# Nanobody design review: an anti-anti-sigma factor from Cryptosporangium

Target, the Cryptosporangium anti-anti-sigma factor: MDDVSAAAVTGPVQWVRSDQLLLVWVRGAVDPAQADLLEQVVEVAAPDDRIVLDLTAVTFFGSAGLKFLATLGRRVDRPVVISGLPDFVRTVLVRTGMHALVSLPTR

Starting nanobody, numbered sequentially along the chain: EVQLVESGGGLVQPGGSLRLSCAASGGTSDIDIRGWFRQAPGKEREFVAAIDADDGSTAYADSVKGRFTISADNSKNTAYLQMNSLKPEDTAVYYCAKLETGYPWDWGQGTLVTVSS

A model of the two together, with the target as the first chain:
């Protein structure tokens, strides 16, 4: 059964899902103002999905972003793969131990 | 590191078909997601299709669903994009991409697809 919901929208959180592959791009500040959009991603994720998350264009990453990653990482059986990661976000993830829930790029 | 070589681009009439190939060399095998992106003149690069080479799961942009099919042949370390029912708006440089555990997306150099009557 195809439960596709392709939401390649303009805006700070874009995603595409088909089959068991969910690709997500986040841009700009990840703060409470984006909580509803991040929740939409969590809601469409299924336990057996392969999730790829691109944070290349993120400019701020606070507690809302950490909550998003923790919730998403616990939702799925396979580690969330981070395909783009600014240095300052990497620092936050490592310092908070979040690397245990996601797969970080080595550079 | 991983190197990616696209081939199969060219000029085709509207309604025609092309098959793009993306041969990869190097890399690990923990996570192997292959993708295609495209960039038309004056536009940002946009997602076209992706496949998880491990379980065959796919994702497509709405604009290509039902017309394009991504596949992977692990024995040849090659991903393919079958493009059917081509339209002038599909004209772009097509880039293949590969994602592995611990690495960002790797990109090919691109192959031009022109759809024009």
């Amino acid at each position: 059964m195809d439960d596709v919901s392709a939401a390649a929208v303009t805006g700070p959180v874009q995603w595409v899902r088909s089959d068991q592959l969910l690709l997500v791009w986040v841009r700009g500040a990840v703060d409470p103002a984006q909580a509803d959009l991040l929740e939409q991603v969590v809601e469409v994720a299924a336990p057996d999905d392969r999730i790829v998350l691109d944070l290349t264009a993120v400019t701020f990453f606070g507690s809302a972003g950490l909550k998003f990653l923790a919730t998403l990482g616990r939702r799925v059986d396979r580690p969330v793969v981070i395909s783009g990661l600014p240095d300052f976000v990497r620092t936050v993830l490592v310092r908070t131990g979040m690397h245990a829930l996601v797969s970080l790029p080595t550079r | 590191e991983v190197q990616l070589v696209e081939s199969g681009g060219g000029l085709v009439q509207p309604g025609g078909s092309l098959r793009l190939s993306c041969a990869a060399s190097g890399g690990t095998s923990d996570i192997d997601i292959r993708g295609w992106f495209r960039q038309a003149p004056g536009k940002e690069r946009e997602f076209v299709a992706a496949i998880d080479a491990d379980d065959g799961s796919t994702a497509y942009a709405d604009s290509v669903k039902g017309r394009f099919t991504i596949s992977a042949d692990n024995s040849k370390n090659t991903a393919y994009l079958q493009m059917n029912s081509l339209k002038p708006e599909d004209t772009a440089v097509y880039y293949c991409a590969k994602l592995e555990t611990g690495y960002p997306w790797d990109w090919g150099q691109g192959t031009l697809v022109t759809v024009s009557s």

All structures and outcomes described here are computed predictions, not laboratory measurements.

## Trial 1: A50D + G102P

A50D in CDR2 and G102P in CDR3 together are predicted to diminish binding severely. In the baseline, the best design so far, binder A50 grazes target L21 and L23, and the G102 backbone hydrogen-bonds to target T106. The variant cannot be placed reliably. Aspartate may sit poorly beside leucines, and proline restricts the backbone and lacks an amide hydrogen, so either could be responsible.

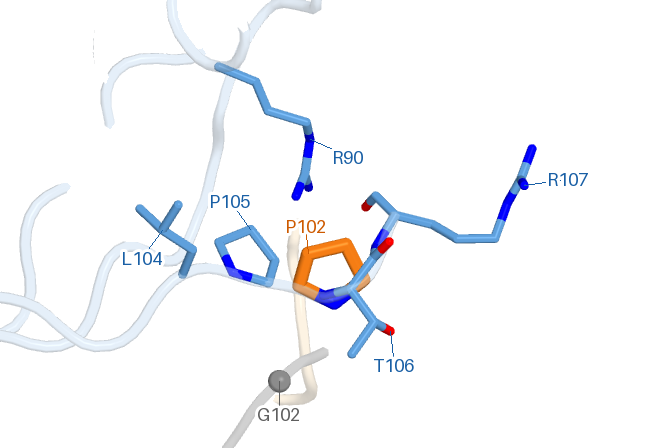
G102P overlaid on the baseline pose near target R90, P105 and T106, with the old side chain gray, the new one orange and target residues blue. Each close-up shows one of several predicted models, with close polar atoms joined by dashes; the text counts only contacts that most of the models share.

## Trial 2: G102R

G102R is predicted to be tolerated, with no gain, so the baseline stays. Arginine keeps the backbone hydrogen bonds to target T106 and also rests against it, while binder I31 loses contact with target V81. In this pose, the backbone seems to matter more than the added side chain.

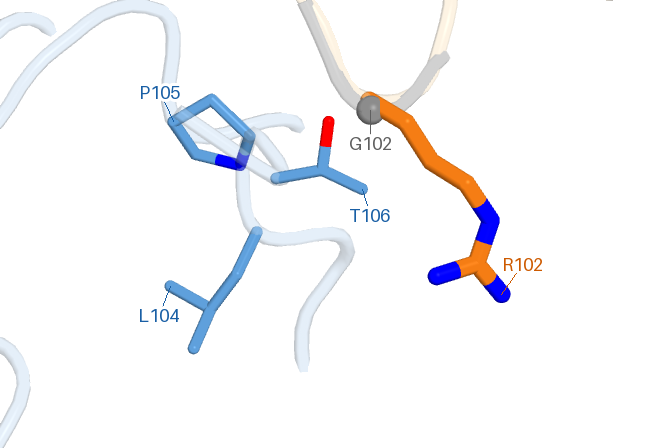
G102R beside target L104, P105 and T106.

## Trial 3: E100R + T101P

E100R + T101P, both in CDR3, is expected to help and becomes the baseline. Binder E100 has no steady partner, whereas R100 brushes target S83. T101 only skims target S103, whereas P101 settles against target V81.

The pose shifts: the binder's G102 backbone now pairs with that of target I82, Y103 meets target P105, and A50 meets target L23. Proline may stiffen the loop while offering valine a nonpolar surface, but neither substitution is tested alone.

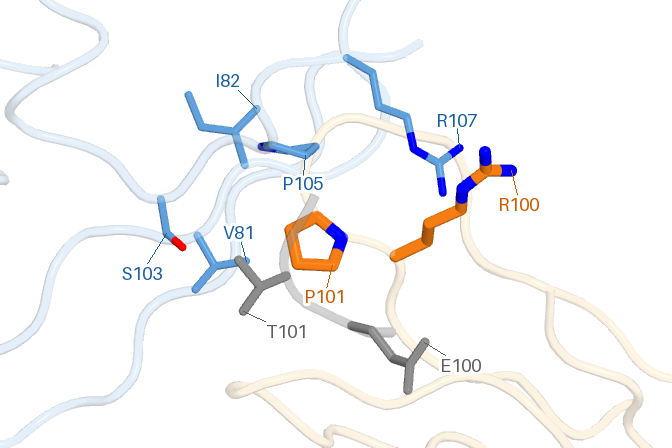
E100R + T101P near target V81, I82, S103 and P105, with the old binder overlaid on the new pose.

## Trial 4: L99Y + Y103E

With L99Y + Y103E in CDR3, the nanobody is expected to be a far weaker binder. Baseline L99 lies against target V52, V81 and S83, and Y103 against target P105; the variant has no dependable pose. Tyrosine may be too bulky at 99, and glutamate gives up a ring suited to lying on proline.

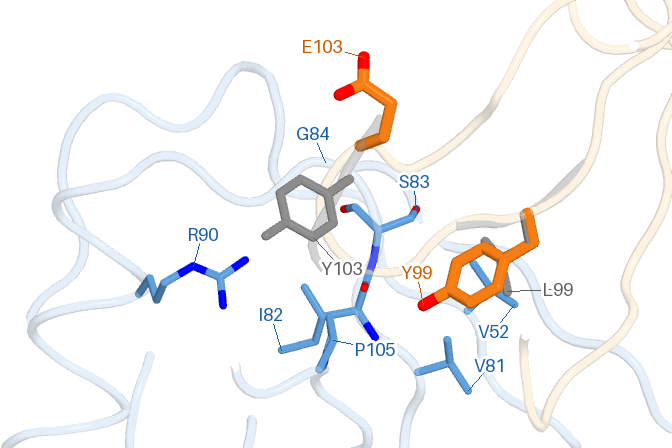
L99Y + Y103E overlaid on the baseline pose near target V52, V81, S83 and P105.

## Trial 5: D55G + G56T

The CDR2 pair D55G + G56T is predicted to leave binding about the same and is not kept. Binder D55's salt bridge to target R78 disappears, and position 56 still only brushes target D19. Binder T58 loses its hydrogen bonds to D19, but S57 gains bonds to target R78 and the Q20 backbone, plus contact with target L21. These exchanges may cancel out.

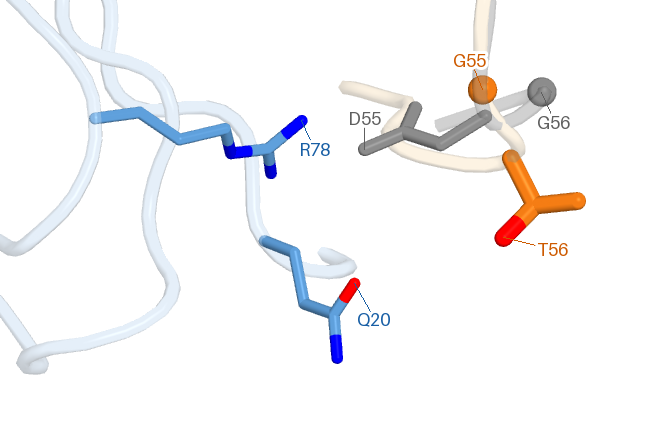
D55G + G56T with target Q20 and R78.

## Trial 6: A50N + A59Y

A50N + A59Y, also in CDR2, is predicted to be highly damaging. In the baseline, binder A50 touches target L23 and A59 touches target L21. No credible pose emerges for the variant. A polar amide may suit this leucine surface poorly, or the tyrosine may need more room than it has.

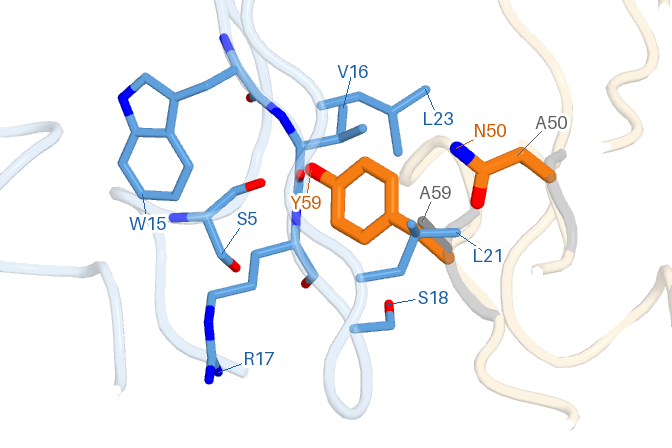
A50N + A59Y overlaid on the baseline pose near target V16, S18, L21 and L23.

## Trial 7: D52N + D55S

D52N + D55S is expected to hurt badly. Binder D52 forms salt bridges with target R50 and R78, and D55 with R78. With both CDR2 charges removed, the nanobody cannot be positioned with confidence. Since trial 5 tolerates losing D55, suspicion falls on D52N, or on losing both acids opposite the arginines.

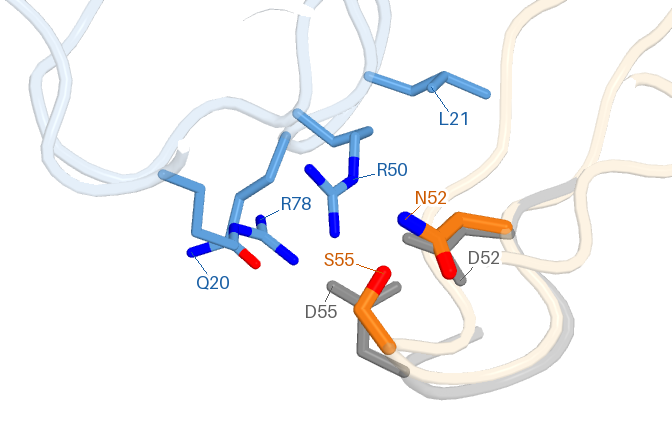
D52N + D55S overlaid on the baseline pose near target R50 and R78.

## Trial 8: G102R

On the current baseline, the G102R variant is predicted to bind far worse. Binder G102 now makes backbone hydrogen bonds to target I82 and R90, and arginine leaves no reliable pose. The contrast with trial 2 suggests that the shifted loop has trouble fitting a long, positive side chain near target R90.

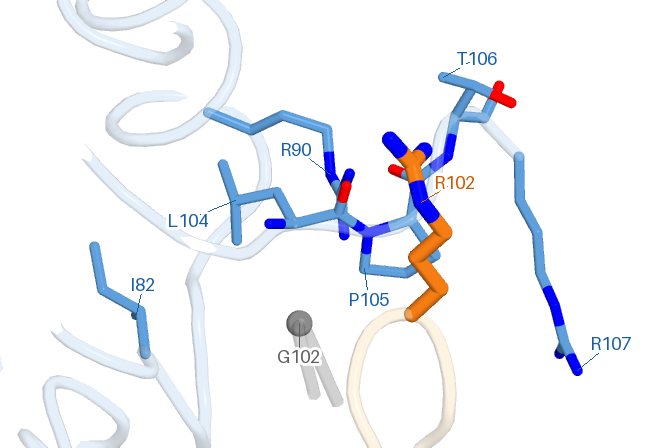
G102R overlaid on the baseline pose near target I82, R90 and P105.

## Trial 9: A59V

A59V is predicted to boost binding and is carried forward. Alanine reaches only target L21, while valine contacts target V16, R17, S18, L21 and L23. A modestly larger nonpolar group probably fills space against these strands.

Binder S57 also gains contact with target D19 and a hydrogen bond to the Q20 backbone. The gain comes despite losing the binder's I31 contact with target V81, A50 contact with target L23 and D52 salt bridge with target R78.

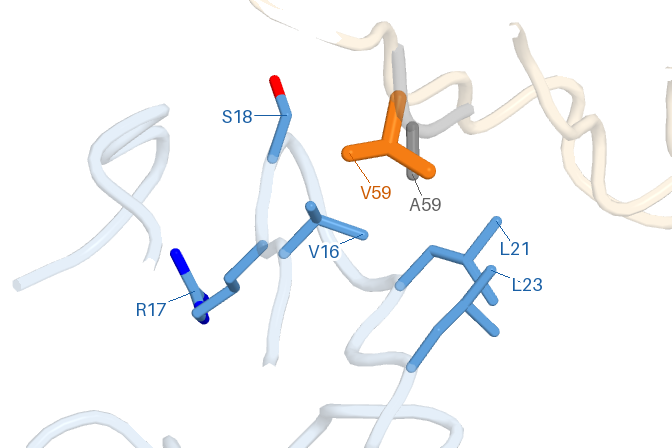
A59V among target V16, R17, S18, L21 and L23.

## Trial 10: D30Y

D30Y in CDR1 is expected neither to help nor to hurt, and the baseline stands. Aspartate has no steady partner, while tyrosine lies against target S103 and hydrogen-bonds to it. Binder W105 gains a hydrogen bond to target D54, and S57 loses its bond to target Q20. Added contacts do not guarantee a better prediction.

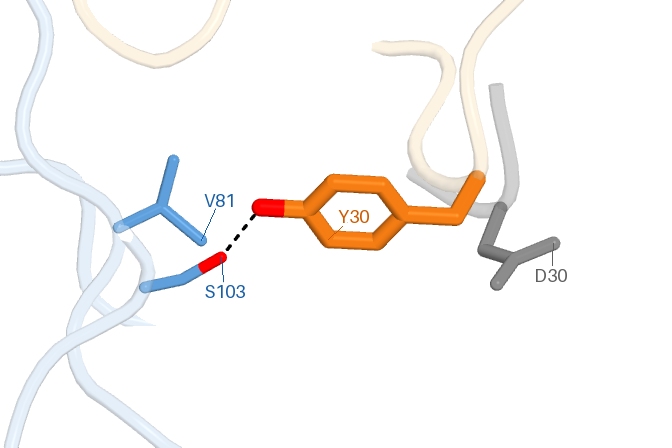
D30Y beside target V81 and S103.

## Trial 11: G56K + G102K

Introducing two lysines, G56K + G102K, is predicted to diminish binding sharply. Baseline G56 only skims target D19, whereas G102 hydrogen-bonds through its backbone to target I82 and R90. The variant has no trustworthy pose. Trial 8 makes lysine at 102 the likelier cause, though G56K is not tested separately.

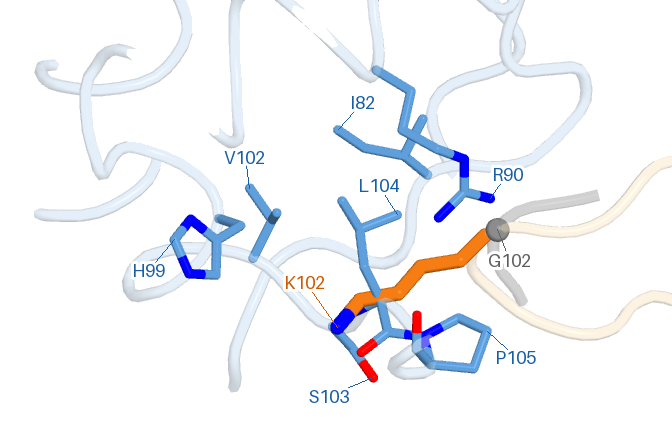
G102K overlaid on the baseline pose near target I82, R90 and P105.

## Trial 12: D52Y + Y103N

D52Y + Y103N is expected to give a much weaker binder. In this baseline, binder D52 only lightly touches target L21, R50 and R78, and the Y103 backbone bonds to that of target G84. The variant's placement is uncertain. Tyrosine might crowd CDR2 or forfeit attraction to the arginines, and asparagine might unsettle CDR3, but the contacts do not decide the cause.

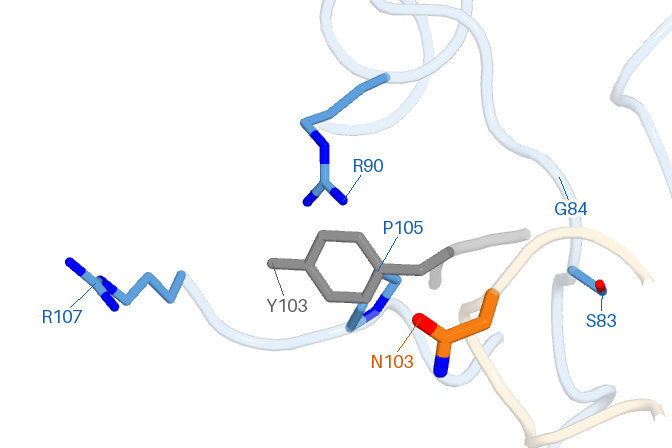
Y103N with target S83, G84, R90 and P105.

## Trial 13: I51F + Y103R

The I51F + Y103R variant is predicted to bind worse. Binder position 51 grazes target L21 with either side chain. At 103, the backbone bond to target G84 is lost, and arginine comes close to target R107. Repulsion between these positive charges plausibly contributes, and new contacts from binder I31 to target V81 and L99 to target S83 do not compensate.

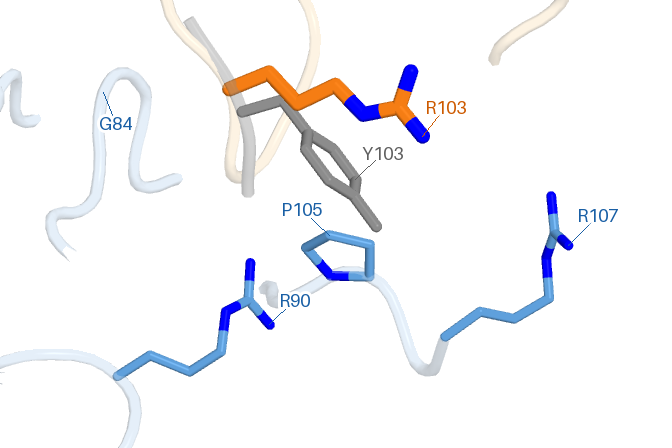
Y103R with target G84, R90, P105 and R107.

## Trial 14: L99K + G102A

L99K + G102A is predicted to be severely damaging. Baseline L99 sits against target V52 and V81, and G102 bonds to target I82 and R90; no convincing pose survives the substitutions. Lysine would put a charge against two valines, and even alanine may disturb a backbone shape available to glycine. Their effects cannot be separated here.

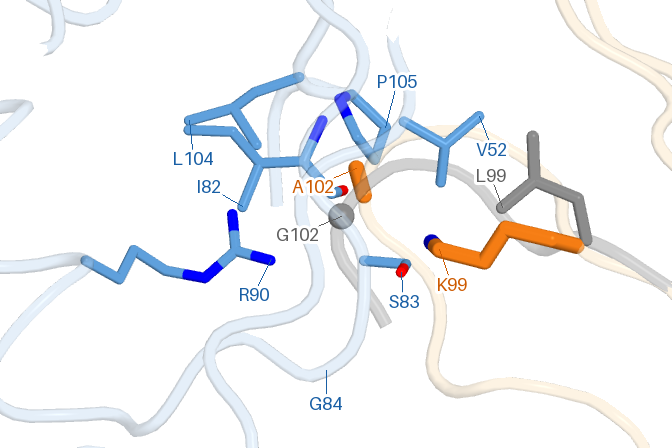
L99K + G102A overlaid on the baseline pose near target V52, I82 and R90.

## Trial 15: G102R

G102R, now on the baseline carrying V59, is again expected to hurt greatly. Glycine's backbone bonds to target I82 and R90 match those in trial 8, and the arginine variant again lacks a reliable pose. The improvement in CDR2 apparently does not relieve the difficulty in CDR3.

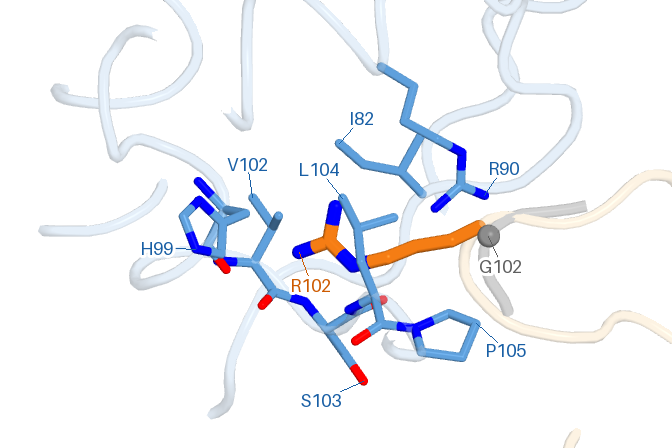
G102R overlaid on the baseline pose near target I82, R90, L104 and P105.

## Trial 16: D30Y + L99V

D30Y + L99V is predicted to be advantageous and becomes the baseline. Unlike the unengaged aspartate, binder Y30 touches and hydrogen-bonds to target S103. V99 keeps leucine's contact with target V52 but leaves target V81, which binder I31 regains. Binder W105 bonds to target D54, while V59 loses target L23.

D30Y alone is neutral on the same baseline in trial 10, so the gain appears to need L99V, alone or together with Y30. The shorter side chain may let the neighboring loops settle better.

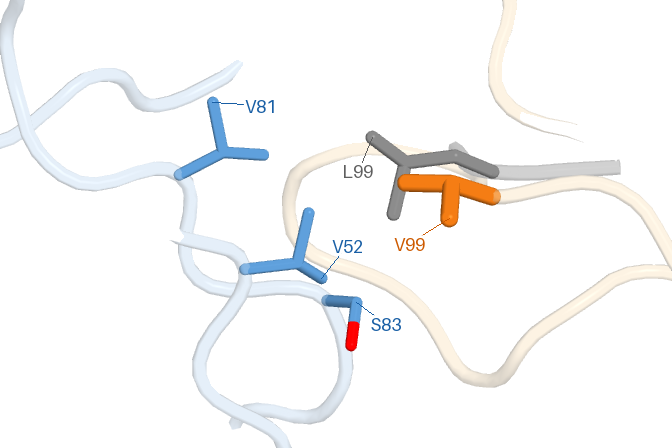
L99V beside target V52, V81 and S83.

## Trial 17: D32N + G102R

D32N + G102R is predicted to be tolerated, without improvement, and is not kept. Binder position 32 has no steady contact either way. R102 retains the backbone pairing with target I82, extends it to target G84 and L85, touches target L85 and P105, and bonds to the backbone of target R107. However, glycine's bond to target R90 gives way to a close approach of like charges.

Binder D55 gains a salt bridge to target R78, and Y103 loses a backbone bond to target S83. V99 may help the loop accommodate arginine, but Y30 and N32 also differ from trial 15.

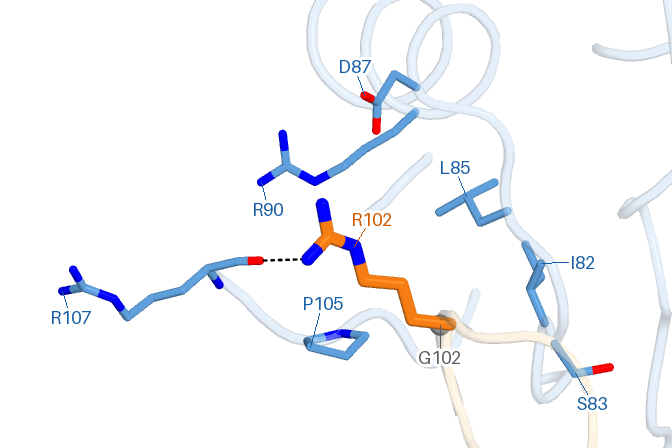
G102R among target I82, L85, R90, P105 and R107.

## The resulting design and what the target favors

The best design comes from trial 16 and carries D30Y + A59V + L99V + E100R + T101P. It is expected to be a far stronger binder than the starting nanobody, and its interface is modelled with confidence.

Final sequence: EVQLVESGGGLVQPGGSLRLSCAASGGTSYIDIRGWFRQAPGKEREFVAAIDADDGSTVYADSVKGRFTISADNSKNTAYLQMNSLKPEDTAVYYCAKVRPGYPWDWGQGTLVTVSS

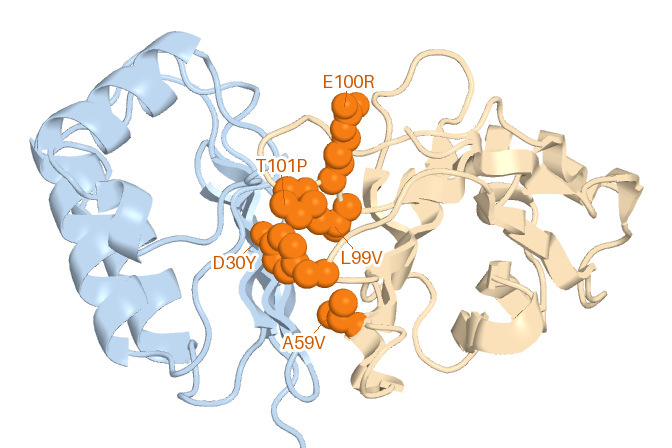
The whole final complex, with the target pale blue, the binder pale orange and side chains that differ from the start as orange spheres.

The predictions favor compact nonpolar side chains against the target's strands: binder V59 on target V16 to S18 and L21, V99 on target V52, and I31 and P101 on target V81. The framework aromatics F37 and F47 cover target W25, with F47 also reaching target V16 and L23.

Hydrogen bonds surround these contacts. Binder G102 and Y103 pair backbones with target I82 and S83, while W105 bonds to target D54 and S83, Y30 to target S103, and S57 and T58 to the target's D19–Q20 loop. Glycine is the safest choice at 102, where arginine is neutral or very damaging depending on the background. The predictions also favor retaining binder Y103 and D52, although the evidence comes from paired substitutions.

With the same caveat, they disfavor polar or charged residues at binder position 50, tyrosine at 59, tyrosine or lysine at 99, and a positive charge at 103 near target R107.